The surface covered by this nanobody lay on a TIGR03086 family protein from Acidimicrobiales, where a strand-and-loop segment sits beside a helix and the loop that follows it. Each binding outcome here is a prediction drawn from a modelled interface, so neither structures nor outcomes were measured.

Target sequence: MDATAAMKQSDELLSGLIAGLTAEHRELRTPCDQWNVHELVDHICSGTHGIAGGLAGEAPPDEQPDFMAEGPANAWREAAAHLSAVATPEVLNSLHEMPFGHVPGEAAVGLIVADQVTHAWDLAKATDQPYSPSDELAQFALNTWHGFAPAEGRTGDAFKPAIEISDDAPLVDRLAAYTGRQP

Starting nanobody: QVQLQESGGGLVQPGGSLRLSCSASGSTTNFYMVGWYRQALGKQRELVANILSPDMAFYIDSVKGRFTISRDNAKNMVYLQMNSLKPEDTAVYFCNAAHLDGKSITEKTEYWGQGTQVTVSS

Residues were numbered sequentially along each chain, not by an antibody scheme. All mutations were in the binder, and each mutant was compared with the template, the best design up to that point.

D101F, in CDR3, lowered predicted binding. The aspartate had only grazed target D157 and A158. The phenylalanine settled against D157, while binder N30 lost its hydrogen bond to the backbone of target E152. An aromatic ring beside a charged residue was probably poor compensation.

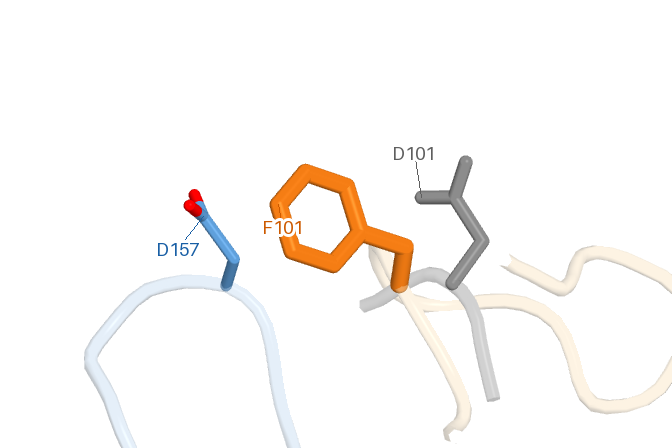
D101F beside target D157, with the old side chain gray, the new one orange and target residues blue. Throughout, dashed lines are the polar contacts of just the one model drawn; the description keeps to bonds found in a majority of the models.

L100M with G102D, both in CDR3, was predicted to enhance affinity. Leucine had scarcely reached target F148 and A158, whereas the flexible methionine lay against A149, A158 and F159, a nonpolar patch that plausibly suited it. The main-chain hydrogen bond from binder position 102 moved from target D157 to A158. Neither mutation could be credited alone, and both entered the template.

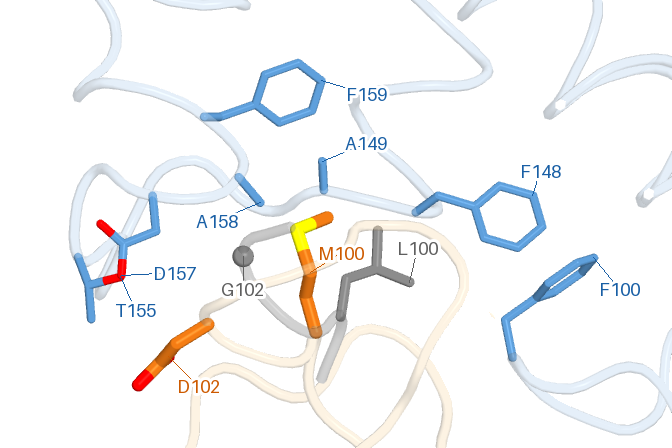
L100M and G102D near target F148, A149 and D157 to F159.

The computed effect of F58W in CDR2 with T106F in CDR3 was favorable. Tryptophan kept the contacts with target V103 and P104 and added A107. Threonine had only brushed target P99 and F100, but phenylalanine reached the helical residues I51, L111, I112 and D115, probably burying a largely hydrophobic surface. Binder D102 also gained contact with target G156 and a main-chain hydrogen bond to D157. Both mutations were carried forward.

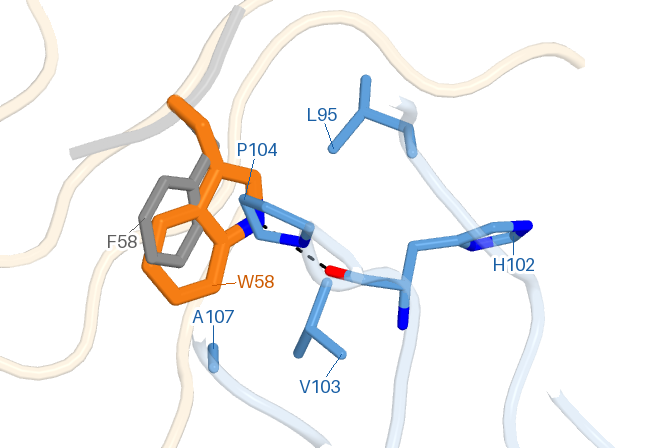
F58W with target L95, H102, V103, P104 and A107.

Modelling suggested that N50D in CDR2 with F106N greatly loosened binding. Binder position 50 lost its hydrogen bond to the backbone of target H102, consistent with aspartate lacking asparagine's amide donor. N106 gave up the ring's packing in the helical patch. Binder M100 slid from target A149 and F159 to F148, and binder D102 came close to the like charge of target D157.

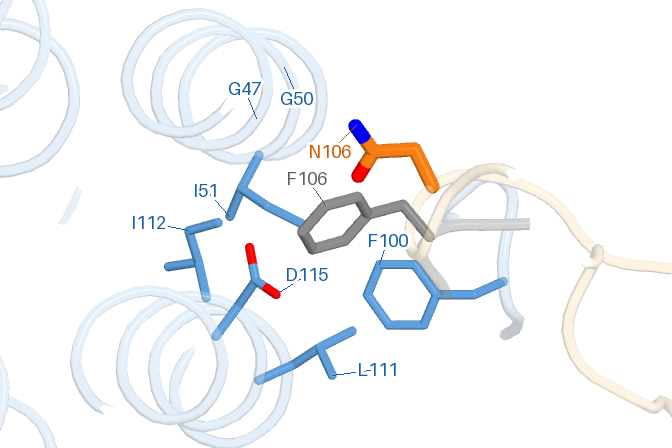
F106N among target residues including I51, L111, I112 and D115.

Swapping in Y59D in CDR2 and D102F left an about equally good predicted binder, and the template was kept. Either residue at binder position 59 hardly met target L95. F102 gave up the main-chain hydrogen bonds and occupied target A149, A158 and F159, while binder M100 moved to target F100 and F148. One hydrophobic side chain seemed simply to replace another.

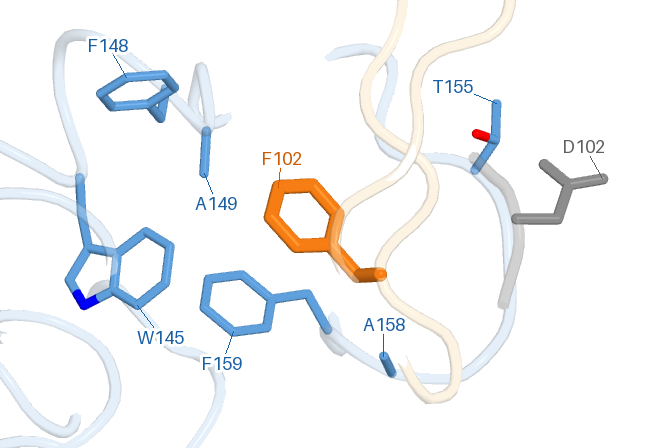
D102F near target A149, A158 and F159, with the old binder laid onto the new pose.

Y59K with K108R in CDR3 was expected to make binding neither stronger nor weaker. Binder position 59 stayed peripheral. Arginine retained lysine's hydrogen bond to the backbone of target P99 and added one to M98, but the extra contact brought no evident benefit, and neither mutation was kept.

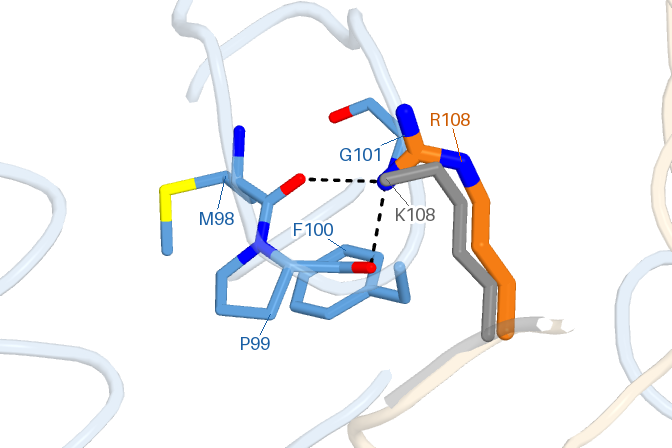
K108R alongside target M98, P99, F100 and G101.

D102A with K108E sharply lowered predicted binding. A102 still touched target G156 but lost the main-chain hydrogen bonds to D157 and A158, and binder M100 lost target A158 and F159. E108 kept only its contact with target F100. Unlike lysine or arginine, glutamate cannot donate a hydrogen bond to a backbone carbonyl such as that of target P99, which may explain part of the loss.

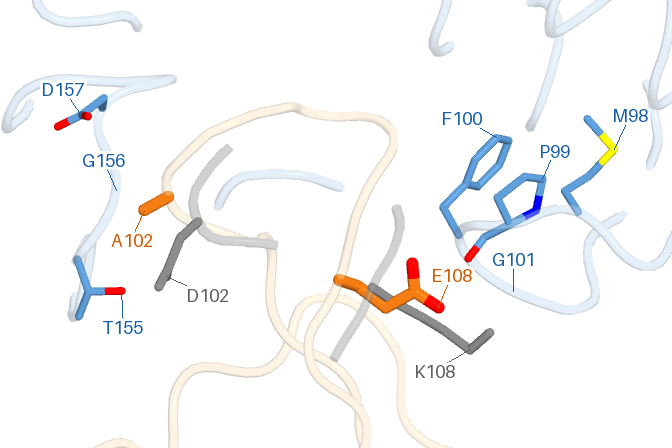
K108E and D102A with target M98 to G101 and T155 to D157.

F106D was predicted to reduce affinity. The aspartate left target I51, L111, I112 and D115 and only skimmed P99 and F100. Binder M100 and D102 lost contacts as well. This single mutation supported the value of the ring, since a short acidic side chain would be ill suited to aliphatic residues flanked by another aspartate.

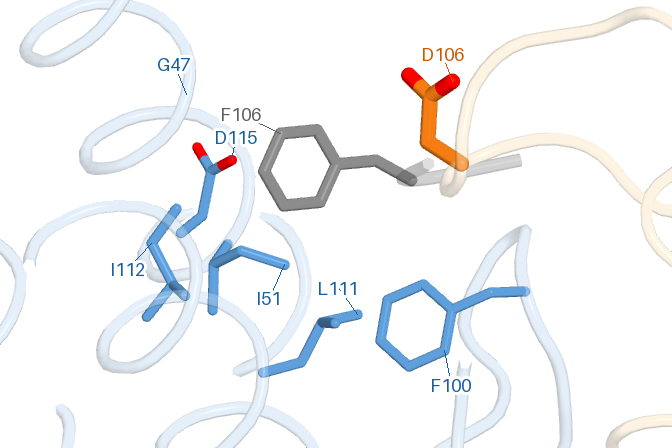
F106D with target I51, F100, L111, I112 and D115.

The modelled effect of P54D, in CDR2, was favorable. Proline had made no lasting contact. Aspartate rested against target H146 and G147, and neighboring binder S53 gained hydrogen bonds to the backbone of both. Removing proline's constraint may have let the loop settle onto the end of this helix. P54D joined the template.

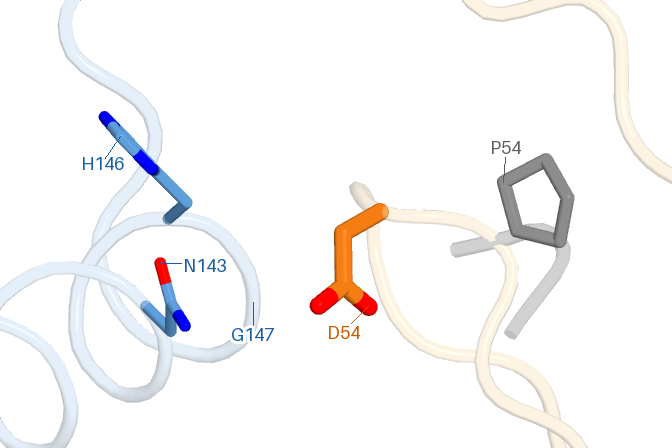
P54D near target N143, H146 and G147, with the old binder laid onto the new pose.

The model suggested that N30V in CDR1 with E107Y in CDR3 left binding about unchanged, so the template stood. Valine traded the hydrogen bond to the backbone of target E152 for nonpolar contact and stayed against P150. Tyrosine leaned on target P99, which glutamate had hardly reached, and binder K108 now bonded to P99 through its main chain instead. Small gains and losses may have cancelled.

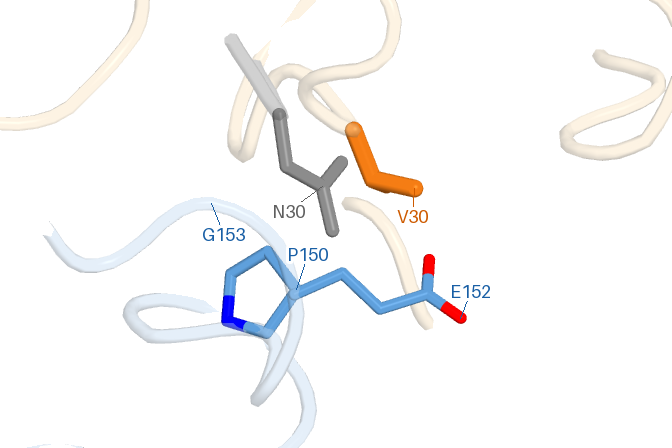
N30V beside target P150, E152 and G153.

Introducing L52Q and S53L in CDR2 gave a much weaker predicted binder. Leucine 52 had rested on target G147 and F148; glutamine stayed on F148 and hydrogen-bonded to the backbone of G147. L53, having no hydroxyl, lost serine's hydrogen bonds to target H146 and G147, and binder D54 lost H146. The new bond apparently could not make up for this disruption.

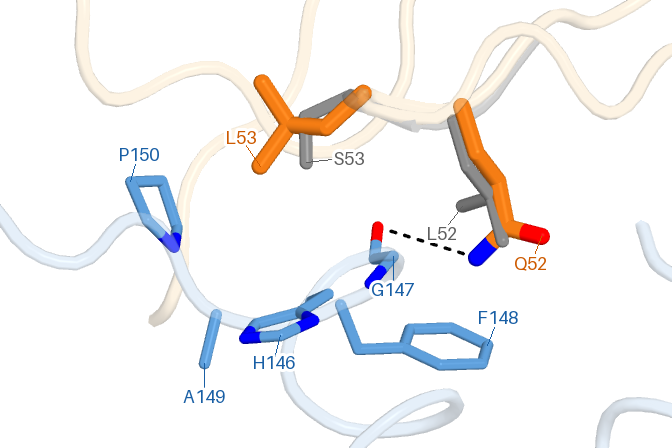
L52Q and S53L along target H146 to P150.

Y32Q, in CDR1, was expected to make binding weaker. Tyrosine had bridged both halves of the site, hydrogen-bonding to the backbone of target F100 while touching F148 and P150. Glutamine kept only F148, probably because it lacked the ring's reach and breadth. Binder K108 also lost its hydrogen bond to target P99.

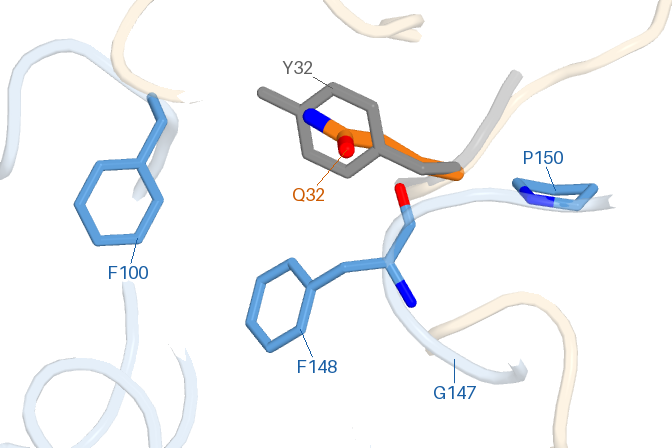
Y32Q with target F100, G147, F148 and P150.

L52H lowered predicted binding substantially. Histidine still contacted target G147 and F148 and even added a hydrogen bond to the G147 backbone, although binder D54 lost target H146. The contacts alone did not account for so large a drop; burying a polar group against F148 may have been costly.

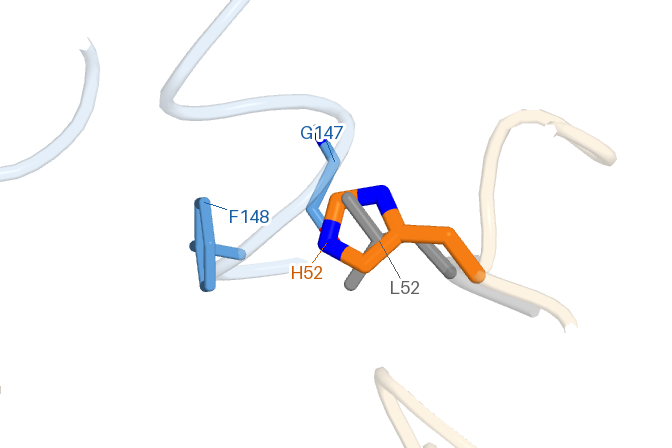
L52H against target G147 and F148.

L52F with W58F was predicted to reduce affinity. Both phenylalanines kept their predecessors' neighbors: target G147 and F148 for F52, and L95, H102, V103 and P104 for F58. Only the hydrogen bond that tryptophan made to the H102 backbone in this template disappeared. That loss, or a poorer fit of a rigid ring at binder position 52, could have been responsible.

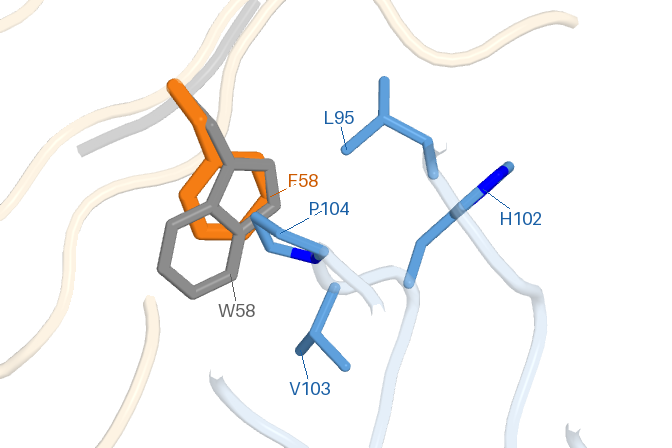
W58F with target L95, H102, V103 and P104.

The computed effect of M33E in CDR1 with D101Q was strongly detrimental. The mutant could not be placed reliably on the target, so its contacts were unknown. Methionine had lain against target G101 and V103, whereas binder D101 had been marginal. A charge on that nonpolar spot was the likelier cause, though it was not tested alone.

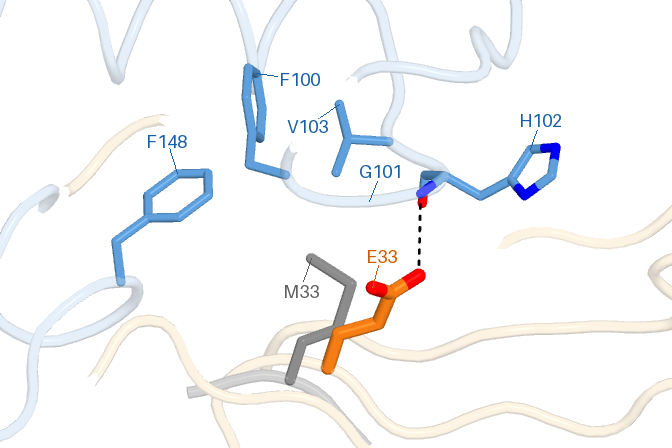
M33E with target F100 to V103 and F148.

Modelling suggested that L52N with W58F loosened binding greatly. Asparagine touched target G147 but no longer F148, and F58 retained only target V103 and P104. Binder M33 lost target V103, and binder K108 lost its hydrogen bond to P99. Every replacement of L52 had appeared in a poorer mutant, the polar ones faring worst, which suggested a preference for leucine's shape and hydrophobicity.

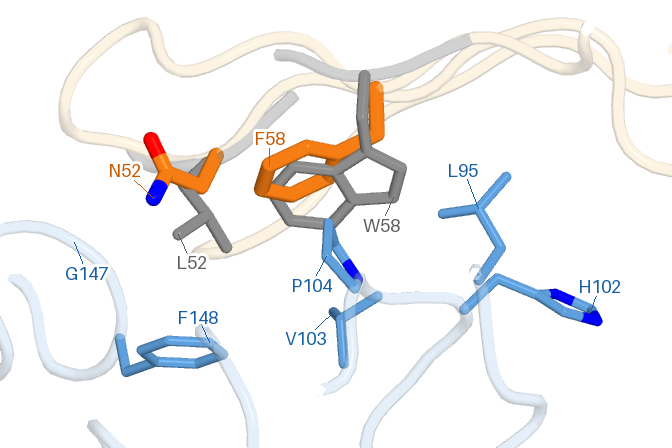
W58F and L52N with target L95, H102 to P104, G147 and F148.

Swapping in W58Y and E107M left predicted binding about equal, and neither was adopted. Tyrosine kept target V103 and P104 but lost L95 and H102, including the hydrogen bond. Methionine gained contact with target P99, and binder K108 added a main-chain bond there, possibly offsetting the smaller ring.

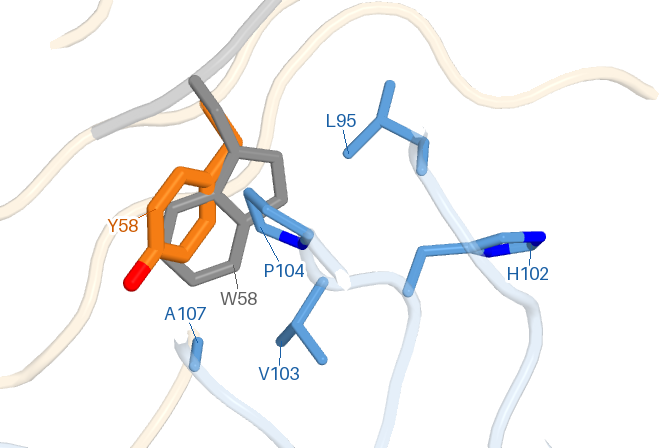
W58Y with target L95, H102, V103, P104 and A107.

W58F with K108R was expected to make binding neither stronger nor weaker. F58 again held only target V103 and P104, while R108 added a hydrogen bond to the backbone of target M98. Unless arginine was compensating, the smaller ring cost little, pointing to binder position 52 in the earlier losses involving W58F.

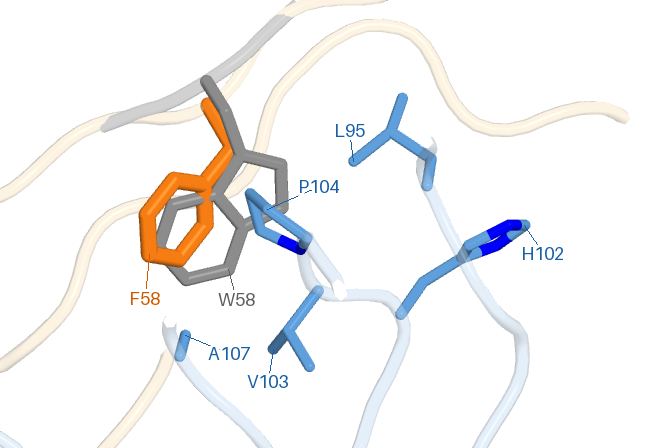
W58F near target L95, H102, V103, P104 and A107.

The best design overall carried P54D, F58W, L100M, G102D and T106F. It had a confidently modelled interface and was predicted to bind far better than the starting nanobody.

Final nanobody: QVQLQESGGGLVQPGGSLRLSCSASGSTTNFYMVGWYRQALGKQRELVANILSDDMAWYIDSVKGRFTISRDNAKNMVYLQMNSLKPEDTAVYFCNAAHMDDKSIFEKTEYWGQGTQVTVSS

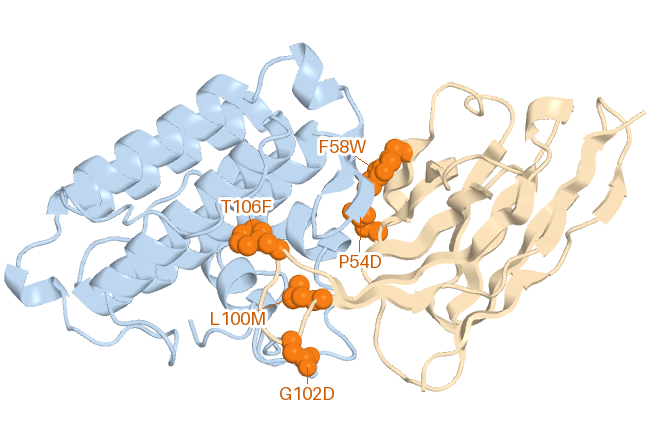
The final complex, with the target pale blue, the binder pale orange and side chains that differ from the start as orange spheres.

The predictions favored covering the target's nonpolar patches with hydrophobic binder side chains: F106 on target I51, L111 and I112; L52 on G147 and F148; M33 on G101 and V103; and M100 on A149, A158 and F159. An aromatic ring at binder position 58 suited target V103 and P104, with tryptophan not clearly essential.

They also favored hydrogen bonds to exposed target backbone, from binder Y32 to F100, N50 to H102, S53 to H146 and G147, and lysine or arginine at 108 to P99. Aspartate was preferred over proline at binder position 54, while positions 30, 59 and 107 appeared tolerant. The changes to avoid were polar residues at binder positions 52 and 106, glutamine at 32, phenylalanine at 101 and, on evidence from paired mutations only, acidic residues at 33, 50 and 108 or leucine at 53.